The target was the bacterial ribonuclease VapC, with this sequence: MKYYLDTNICIYFLKGQYSQLLNIIMSHSPADIKISSMVKAELLYGAEKSKKKNENLEKVKKFLLPFEIIPFDDKATVEYSVIRAKMEKTGIVIGPNDLIIAATVLSRSGILVTNNEKEFGRIPGLTVENWLFKQKPNPRI

The starting binder was an antibody Fv, numbered sequentially along each chain: VH: QITLKESGPTLVKPTQTLTLTCTVSGFSLTSAVIHWIRQPPGKALEWLGVILRSGVAGYNAAFMSRLTITKDNSKNQVVLTMNNMDPVDTATYYCARSPNYYIPFEYWGQGTLVTVSS VL: DIQMTQSPSSLSASVGDRVTITCKASQDIDDSLAWYQQKPGKAPKLLIYDASTRATGVPDRFSGSGYGTDFTFTISSLQPEDIATYFCQQYFSSDLTFGQGTKLEIK

The two are predicted to dock like this:
């Protein structure tokens, strides 16, 4: 099972906003966690536009180091065309970056980890999990 | 053929811990999302919690302090543990499968009635 | 929590009648609503999801509609085997909640 983290999940991890998220990510082998190239692009963009650009670029690079980056490749272009056509027929609007992320995950039969499960769950064939829904209280360290 | 079956004690005394097992067939727990739902006699269904493909569990806030949901993928089993049982916890307990967490329950077990009394 | 209020609580109708049950959410849930049928002594059966989509194998006489807070479930021509309790359920929030149910009986 391969888990693809969306951009918001990565940001929550980097900001330390949810301690249960750290525990969950660290409980998985790094080989089972993947990052789409579009998510990497969004993380780098966020760091480039931030006040602490160099510090945040280094944090993003360090976070990504153990994980394989999965490209938007030829297989993913086929998935993109199929899901975009289906979504347009039903009148459902989804962001272009989110389509690219979803297509990448679909092309590898992966699971998308997101807290936006309603929007991503509308994408035909995409399997999603939310690792941030209500958990038992986590005591402070 | 997709099936879910709940098993465990039918009678529990107040303050005791309930352990229920959902045994699944016809699919892999590594690819499934399993929920626990209960129904007190003559009352509405109550969602208890969920365990995701990854093993991440989520709980209804009203029960969170007393609930643990775990699974063993190799045994095709999902286990509900509920501490400090009370007569108001008397209900039929169901496990159910959904395609995703946010999508409703397409496959249900037959349910098991658990009575909590002295 | 999002509260789901069904009406009526019970309903009596004749074979062939059109039956309508309503469900009102305490806040906007878009179309994230399901309808279930539960026969006595049995587990619930999913009929409708996303407010209006019939589940696989569900007869055409069952339909649903609505968006936001007000939802309607309809049986176009009641059959004897439709005696059951019907529930709505929201899945807009992670705390999934159910309506109190509508008991349907044949006159």
């Amino acid at each position: 099972m391969k888990y693809y983290l969306d951009t918001n999940i990565c940001i929550y991890f980097l900001k330390g906003q949810y301690s249960q998220l750290l525990n969950i990510i660290m409980s998985h082998s790094p080989a089972d966690i993947k990052i789409s190239s579009m998510v990497k692009a969004e993380l780098l963009y966020g760091a480039e536009k931030s006040k602490k650009k160099n510090e945040n670029l280094e944090k993003v690079k360090k976070f990504l180091l153990p994980f394989e980056i999965i490209p938007f490749d030829d297989k993913a272009t086929v998935e993109y065309s199929v899901i975009r056509a289906k979504m347009e027929k039903t009148g459902i609007v989804i962001g272009p970056n989110d389509l690219i992320i979803a297509a990448t995950v679909l092309s590898r039969s992966g699971i998308l980890v997101t807290n936006n499960e309603k929007e991503f769950g509308r994408i035909p064939g995409l399997t999603v999990e939310n690792w941030l829904f209500k958990q038992k209280p986590n005591p402070r360290i | 053929q997709i099936t879910l079956k709940e098993s465990g004690p039918t009678l529990v005394k107040p303050t005791q811990t309930l352990t229920l097992t959902c045994t699944v067939s016809g699919f892999s727990l590594t690819s499934a999302v399993i929920h626990w739902i209960r129904q007190p006699p003559g009352k509405a269904l109550e969602w208890l919690g969920v365990i995701l493909r990854s093993g991440v569990a989520g709980y209804n806030a009203a029960f969170m302090s007393r609930l643990t949901i775990t699974k063993d993928n190799s045994k095709n089993q999902v286990v509900l543990t509920m501490n400090n049982m009370d007569p108001v916890d008397t209900a039929t307990y169901y496990c159910a499968r959904s395609p995703n967490y946010y999508i409703p329950f397409e496959y249900w077990g037959q349910g098991t009635l658990v009575t909590v009394s002295s | 929590d999002i509260q789901m209020t069904q009406s009526p609580s019970s309903l009596s109708a004749s074979v062939g009648d059109r039956v309508t049950i309503t469900c009102k959410a305490s806040q906007d849930i878009d179309d994230s609503l399901a309808w279930y049928q539960q026969k006595p002594g049995k587990a619930p059966k999913l009929l409708i999801y996303d407010a209006s989509t019939r589940a696989t194998g569900v007869p055409d006489r069952f339909s649903g509609s609505g968006y936001g807070t007000d939802f309607t479930f309809t049986i176009s021509s009641l059959q004897p085997e439709d005696i059951a309790t019907y529930f709505c359920q929201q899945y807009f929030s992670s705390d999934l909640t159910f309506g109190q149910g509508t008991k349907l009986e044949i006159k």

All the structures and outcomes that follow were predicted by computer, and none was measured in an experiment.

The first step changed VH Val56 to Ile. This valine, in CDR-H2, rested against the target's Ile24 and Trp131. With isoleucine there, binding was expected to decrease relative to the starting design, which remained the running best. The variant could not be placed reliably on the target, so no contacts explained the loss, although the extra methyl group may have fitted awkwardly.

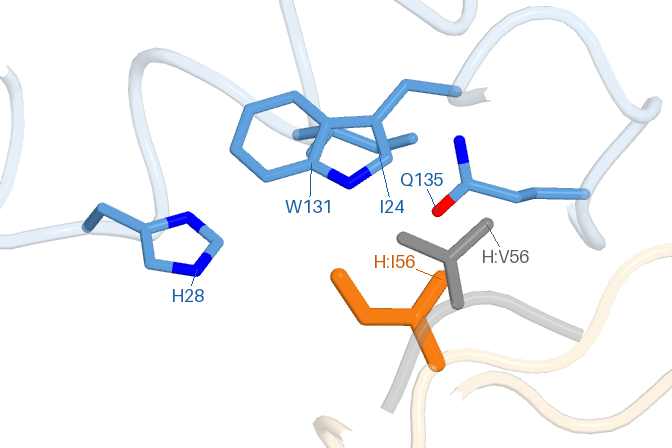
VH Val56 to Ile, with the old side chain in gray, the new one in orange, and target Ile24, His28, Trp131 and Gln135 in blue. Here and below, any dashes link polar atoms that lie close in one sampled model; some don't hold up in repeat predictions, and the text doesn't count them.

The second step changed VH Leu52 to Gln and VH Pro99 to Phe. The leucine, in CDR-H2, lay against target Glu129 and Phe133, while the proline, in CDR-H3, had no steady partner. Modeling suggested that the binder gained affinity, and this variant became the running best. The glutamine kept both contacts and added a hydrogen bond to the backbone of target Asn130. Nearby, VH Arg53 bonded to the backbone of target Val128, although the loop gave up contacts with target Tyr3, Trp131 and Gln135. An amide suits exposed backbone, and VH Phe99 made no lasting contact, so the glutamine was the likelier contributor, but neither change was tested alone.

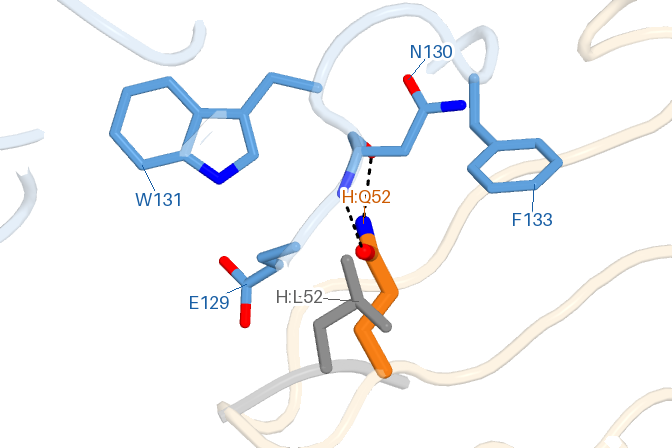
VH Leu52 to Gln, beside target Glu129, Asn130, Trp131 and Phe133.

The third step changed VH Gln52 to Glu, replacing the amide that bonded to target Asn130. As a variant of the running best, this was predicted to be a much weaker binder, and it was dropped. No dependable structure emerged. Glutamate has nearly the same shape as glutamine, so the probable trouble was chemical: it could not donate a hydrogen bond, and it brought negative charge close to target Glu129.

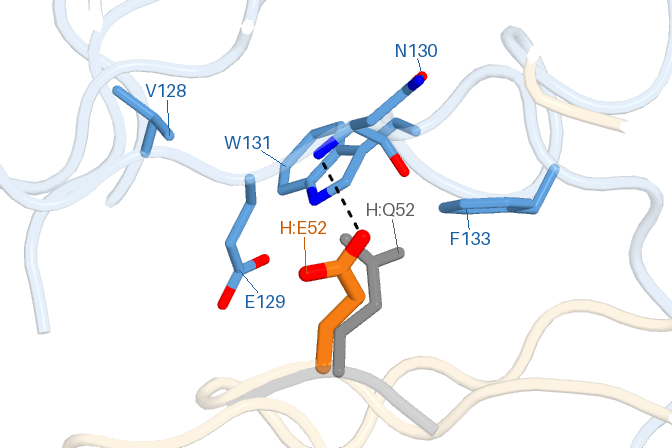
VH Gln52 to Glu, with target Val128 through Trp131 and Phe133.

The fourth step changed VH Tyr101 to Arg and VL Asp95 to Glu. The tyrosine, in CDR-H3, touched target Glu117, and the aspartate, in CDR-L3, formed a salt bridge with target Lys134. The pair was predicted to strongly disfavor complex formation and was discarded. Both new charges looked compatible with those partners, but the binding geometry was uncertain, and the loss could not be assigned to either change.

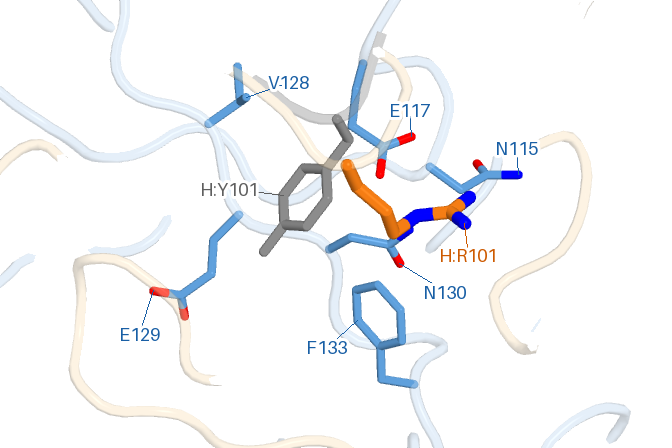
VH Tyr101 to Arg, overlaid on the earlier pose near target Asn115, Glu117, Glu129 and Phe133.

The fifth step combined VH Gln52 to Glu, VH Tyr102 to Arg and VL Ser94 to Glu. The glutamine contacted target Glu129, Asn130 and Phe133. The tyrosine, in CDR-H3, leaned on the target's helical residues Lys118, Gly121 and Arg122, and the serine, in CDR-L3, met target Leu132 and Phe133. Binding was expected to fall sharply relative to the running best, which stayed in place. The new contacts could not be trusted. Glutamate at VH 52 had already been costly alone, so this said little about its companions.

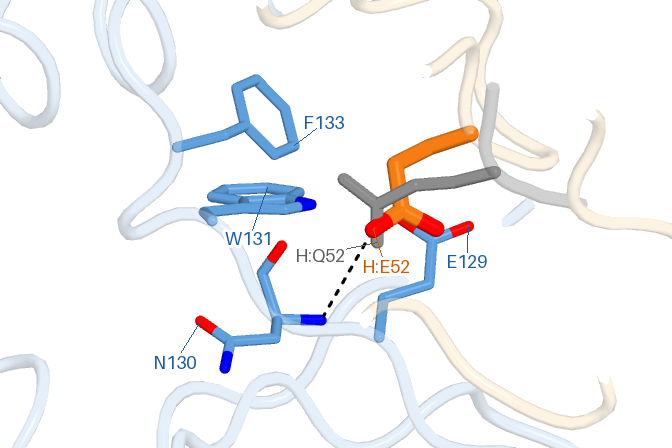
VH Gln52 to Glu, among target Glu129, Asn130, Trp131 and Phe133.

The sixth step changed VH Arg53 to Leu, VH Tyr101 to Arg and VL Asp50 to Tyr. The original arginine touched target Thr127 and bonded to the Val128 backbone, the VH tyrosine met target Glu117, and the aspartate, in CDR-L2, lay against target Lys118. Modeling suggested a large loss of affinity, and none of the changes was kept. The complex had no clear arrangement. Removing a hydrogen bond donor and taking an acid away from a lysine were both plausible costs.

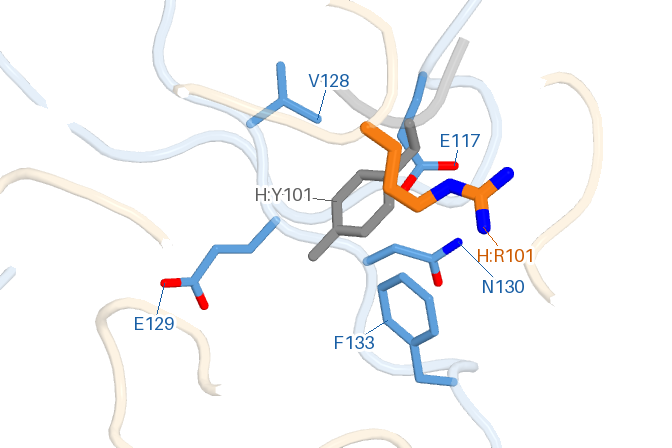
VH Tyr101 to Arg, with target Glu117, Val128, Glu129, Asn130 and Phe133.

The seventh step changed VH Gly58 to Tyr, VH Tyr101 to Phe and VL Ser94 to Arg. The glycine, in CDR-H2, only grazed target Phe133 and Lys134, the old tyrosine touched target Glu117, and the serine sat against target Leu132 and Phe133. This variant was predicted to be a weaker binder than the running best and was set aside. Its placement was unresolved, though two large side chains may have crowded target Phe133.

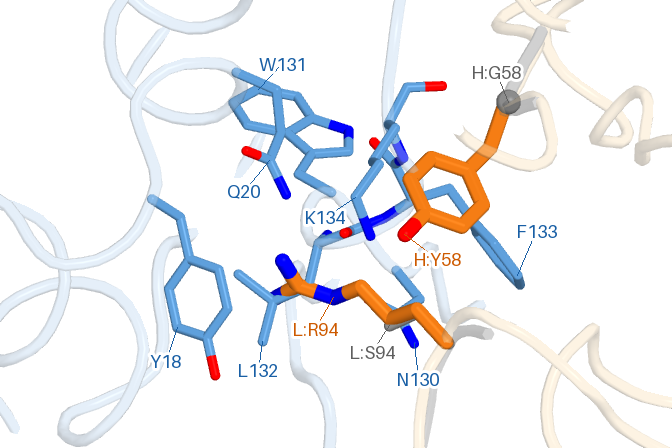
VL Ser94 to Arg and VH Gly58 to Tyr, overlaid on the earlier pose with target Tyr18, Gln20 and Asn130 through Lys134.

The eighth step changed only VL Ser94 to Ile, next to target Leu132 and Phe133. In the prediction this strongly disfavored complex formation, so the serine stayed. There was no reliable structure to inspect. Hydrophobic neighbors might seem to invite isoleucine, but perhaps the space admitted only a small residue.

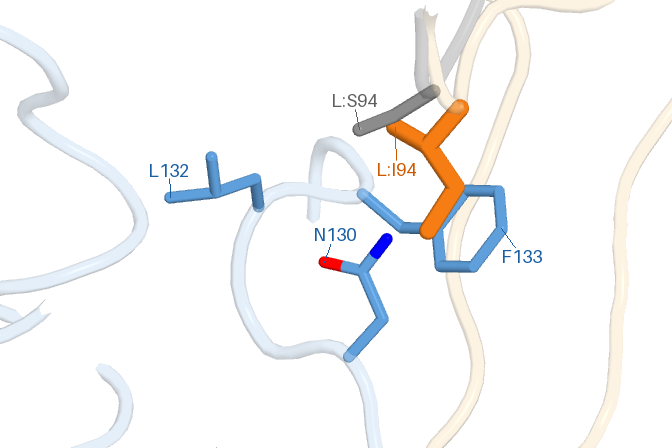
VL Ser94 to Ile, overlaid on the earlier pose beside target Asn130, Leu132 and Phe133.

The ninth step changed VH Val50 to Ile and VH Ala57 to His, both in CDR-H2. The valine pressed against target Phe133, and the alanine brushed target Lys134 and Gln135. With both replaced, binding was expected to decrease greatly, and the running best stood. The binder found no convincing position. Added bulk at either site could have been responsible.

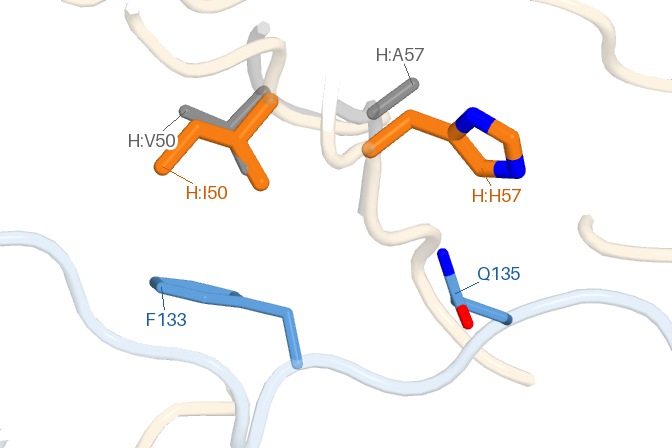
VH Ala57 to His and VH Val50 to Ile, with target Phe133 and Gln135.

The tenth step changed VH Ser54 to Thr. This CDR-H2 serine hydrogen-bonded to target Glu129 through both its backbone and its side chain. Modeling suggested a gain in affinity, and the variant became the running best. Threonine kept the side-chain bond and packed against target Ile111 and Glu129. Meanwhile, VH Arg53 moved its bond from the backbone of target Val128 to that of Leu126, VH Tyr101 traded target Glu117 for Gly121, and VH Tyr102 left target Arg122. The added methyl probably supplied packing while preserving the useful hydroxyl.

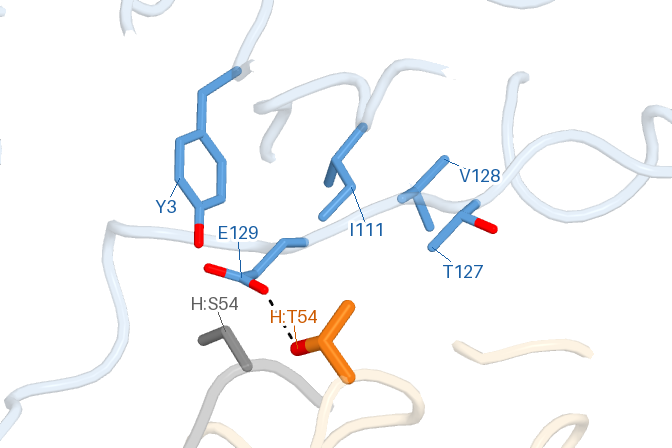
VH Ser54 to Thr, near target Tyr3, Ile111, Thr127, Val128 and Glu129.

The eleventh step changed VH Ala57 to Leu, where the alanine made only glancing contact with target Lys134 and Gln135. The result was predicted to be a far weaker binder and was not carried forward. The leucine's backbone bonded to target Gln135, and two packing contacts appeared elsewhere, but VH Arg53 lost its bond to target Leu126 and VH Val56 lost touch with target Gln135. The larger residue may have disturbed the loop, though these exchanges hardly explained so large a drop.

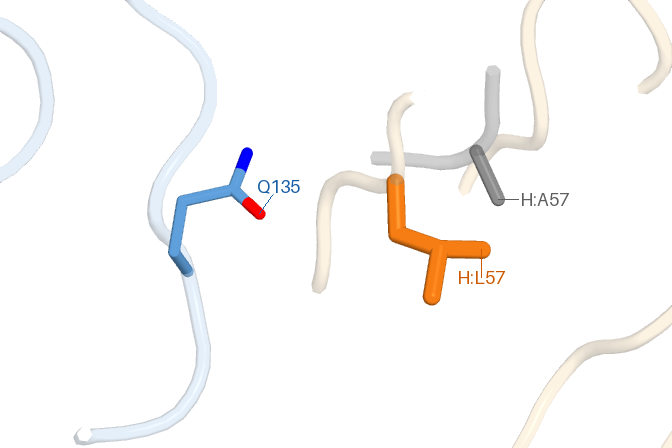
VH Ala57 to Leu, beside target Gln135.

The twelfth step changed VH Val56 to Arg. By then the valine lay against target Glu129 and Gln135. The change was predicted to leave complex formation about the same, so the valine was retained. Arginine formed a salt bridge with target Glu129, hydrogen-bonded to target His28 and Gln135, and reached target Trp131. The cost of desolvating and ordering it may have canceled those gains. Since arginine was tolerated, isoleucine's earlier difficulty was probably not size alone.

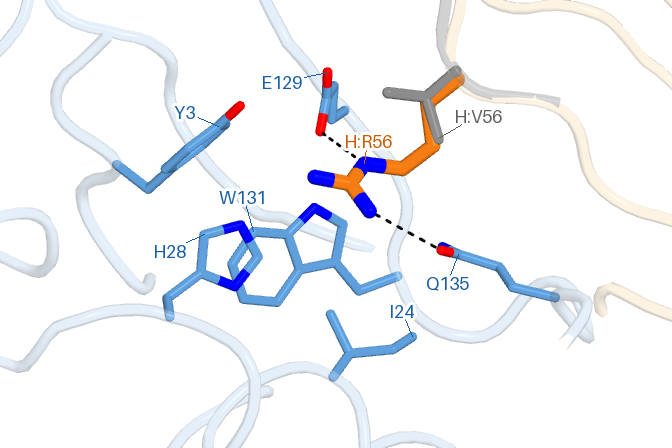
VH Val56 to Arg, with target His28, Glu129, Trp131 and Gln135.

The thirteenth step changed VH Tyr59 to Phe and VL Asp50 to Tyr. The CDR-H2 tyrosine rested on target Lys136 and paired backbone to backbone with target Lys134, while the aspartate now formed a salt bridge with target Lys118. Binding was expected to drop steeply relative to the running best, and both changes were discarded. No trustworthy pose resulted. Losing the salt bridge was a plausible cause, but the missing VH hydroxyl could also have mattered.

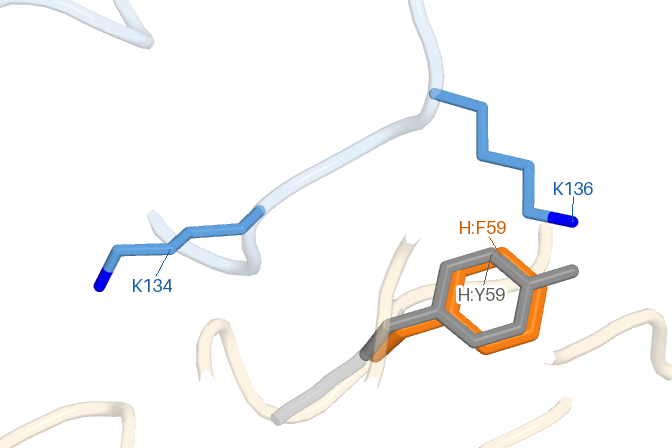
VH Tyr59 to Phe, overlaid on the earlier pose with target Lys134 and Lys136.

The fourteenth step changed VH Thr54 to Ser, VH Tyr102 to Arg and VH Ile103 to His. The threonine touched target Ile111 and bonded to Glu129, the tyrosine lay on target Glu117 and Lys118, and the isoleucine, in CDR-H3, had no consistent contact. Modeling suggested that the binder gained affinity, making this the running best.

The binder shifted on the target. VH Arg102 formed a salt bridge with target Glu117, VH His103 settled on target Gly121, and VH Ser54 touched target Tyr3 and recovered its backbone bond to Glu129. VH Arg53 also gained a backbone bond to target Glu129, giving up its bond to Leu126. The new charge pair plausibly helped, but the changes came together, so this did not show that serine was better than threonine.

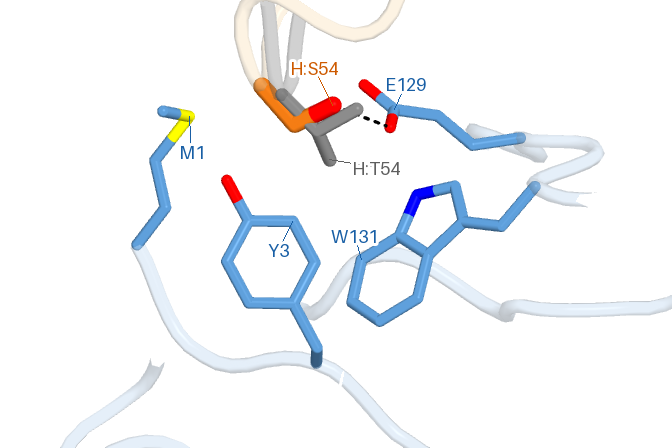
VH Thr54 to Ser, with the old binder overlaid on the new pose near target Met1, Tyr3, Glu129 and Trp131.

That design was the best overall and was predicted to bind far better than the start, from which it differed by VH Gln52, Phe99, Arg102 and His103. Its sequence was: VH: QITLKESGPTLVKPTQTLTLTCTVSGFSLTSAVIHWIRQPPGKALEWLGVIQRSGVAGYNAAFMSRLTITKDNSKNQVVLTMNNMDPVDTATYYCARSFNYRHPFEYWGQGTLVTVSS VL: DIQMTQSPSSLSASVGDRVTITCKASQDIDDSLAWYQQKPGKAPKLLIYDASTRATGVPDRFSGSGYGTDFTFTISSLQPEDIATYFCQQYFSSDLTFGQGTKLEIK

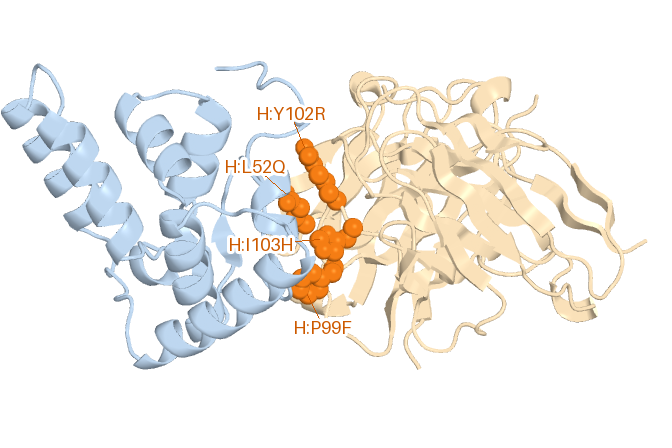
The whole final complex, with the target in pale blue, the binder in pale orange and the side chains that differ from the start as orange spheres.

So what did this target want? The predictions favored a CDR-H2 that hydrogen-bonded along the target's loop at Glu129 and Asn130, with a neutral amide at VH 52, arginine retained at VH 53 and a small hydroxyl residue at VH 54. Valines at VH 50 and 56 covered target Phe133, Ile24 and Trp131. Farther along, VH Tyr59 and the VH framework residues Trp47, Met64, Leu67 and Thr68 held target Lys134 through Lys136, and VL Asp95 supplied an acid for Lys134.

At the target's helix, the favored design set a positive VH 102 against Glu117, VH His103 against Gly121 and VL Phe92 against Lys118. In that final pose, VH Phe99 also reached target Gly125 and Leu126, VH Asn100 bonded to the neighboring target backbone, and VH Tyr101 lay on target Phe133.

The predictions argued against an acid at VH 52, isoleucine at VH 56, and added bulk at VH 57 or VL 94. Replacing VH Arg53, VH Tyr101, VL Asp50 or VL Asp95 also fared poorly, but only alongside other changes, so those cautions were less certain.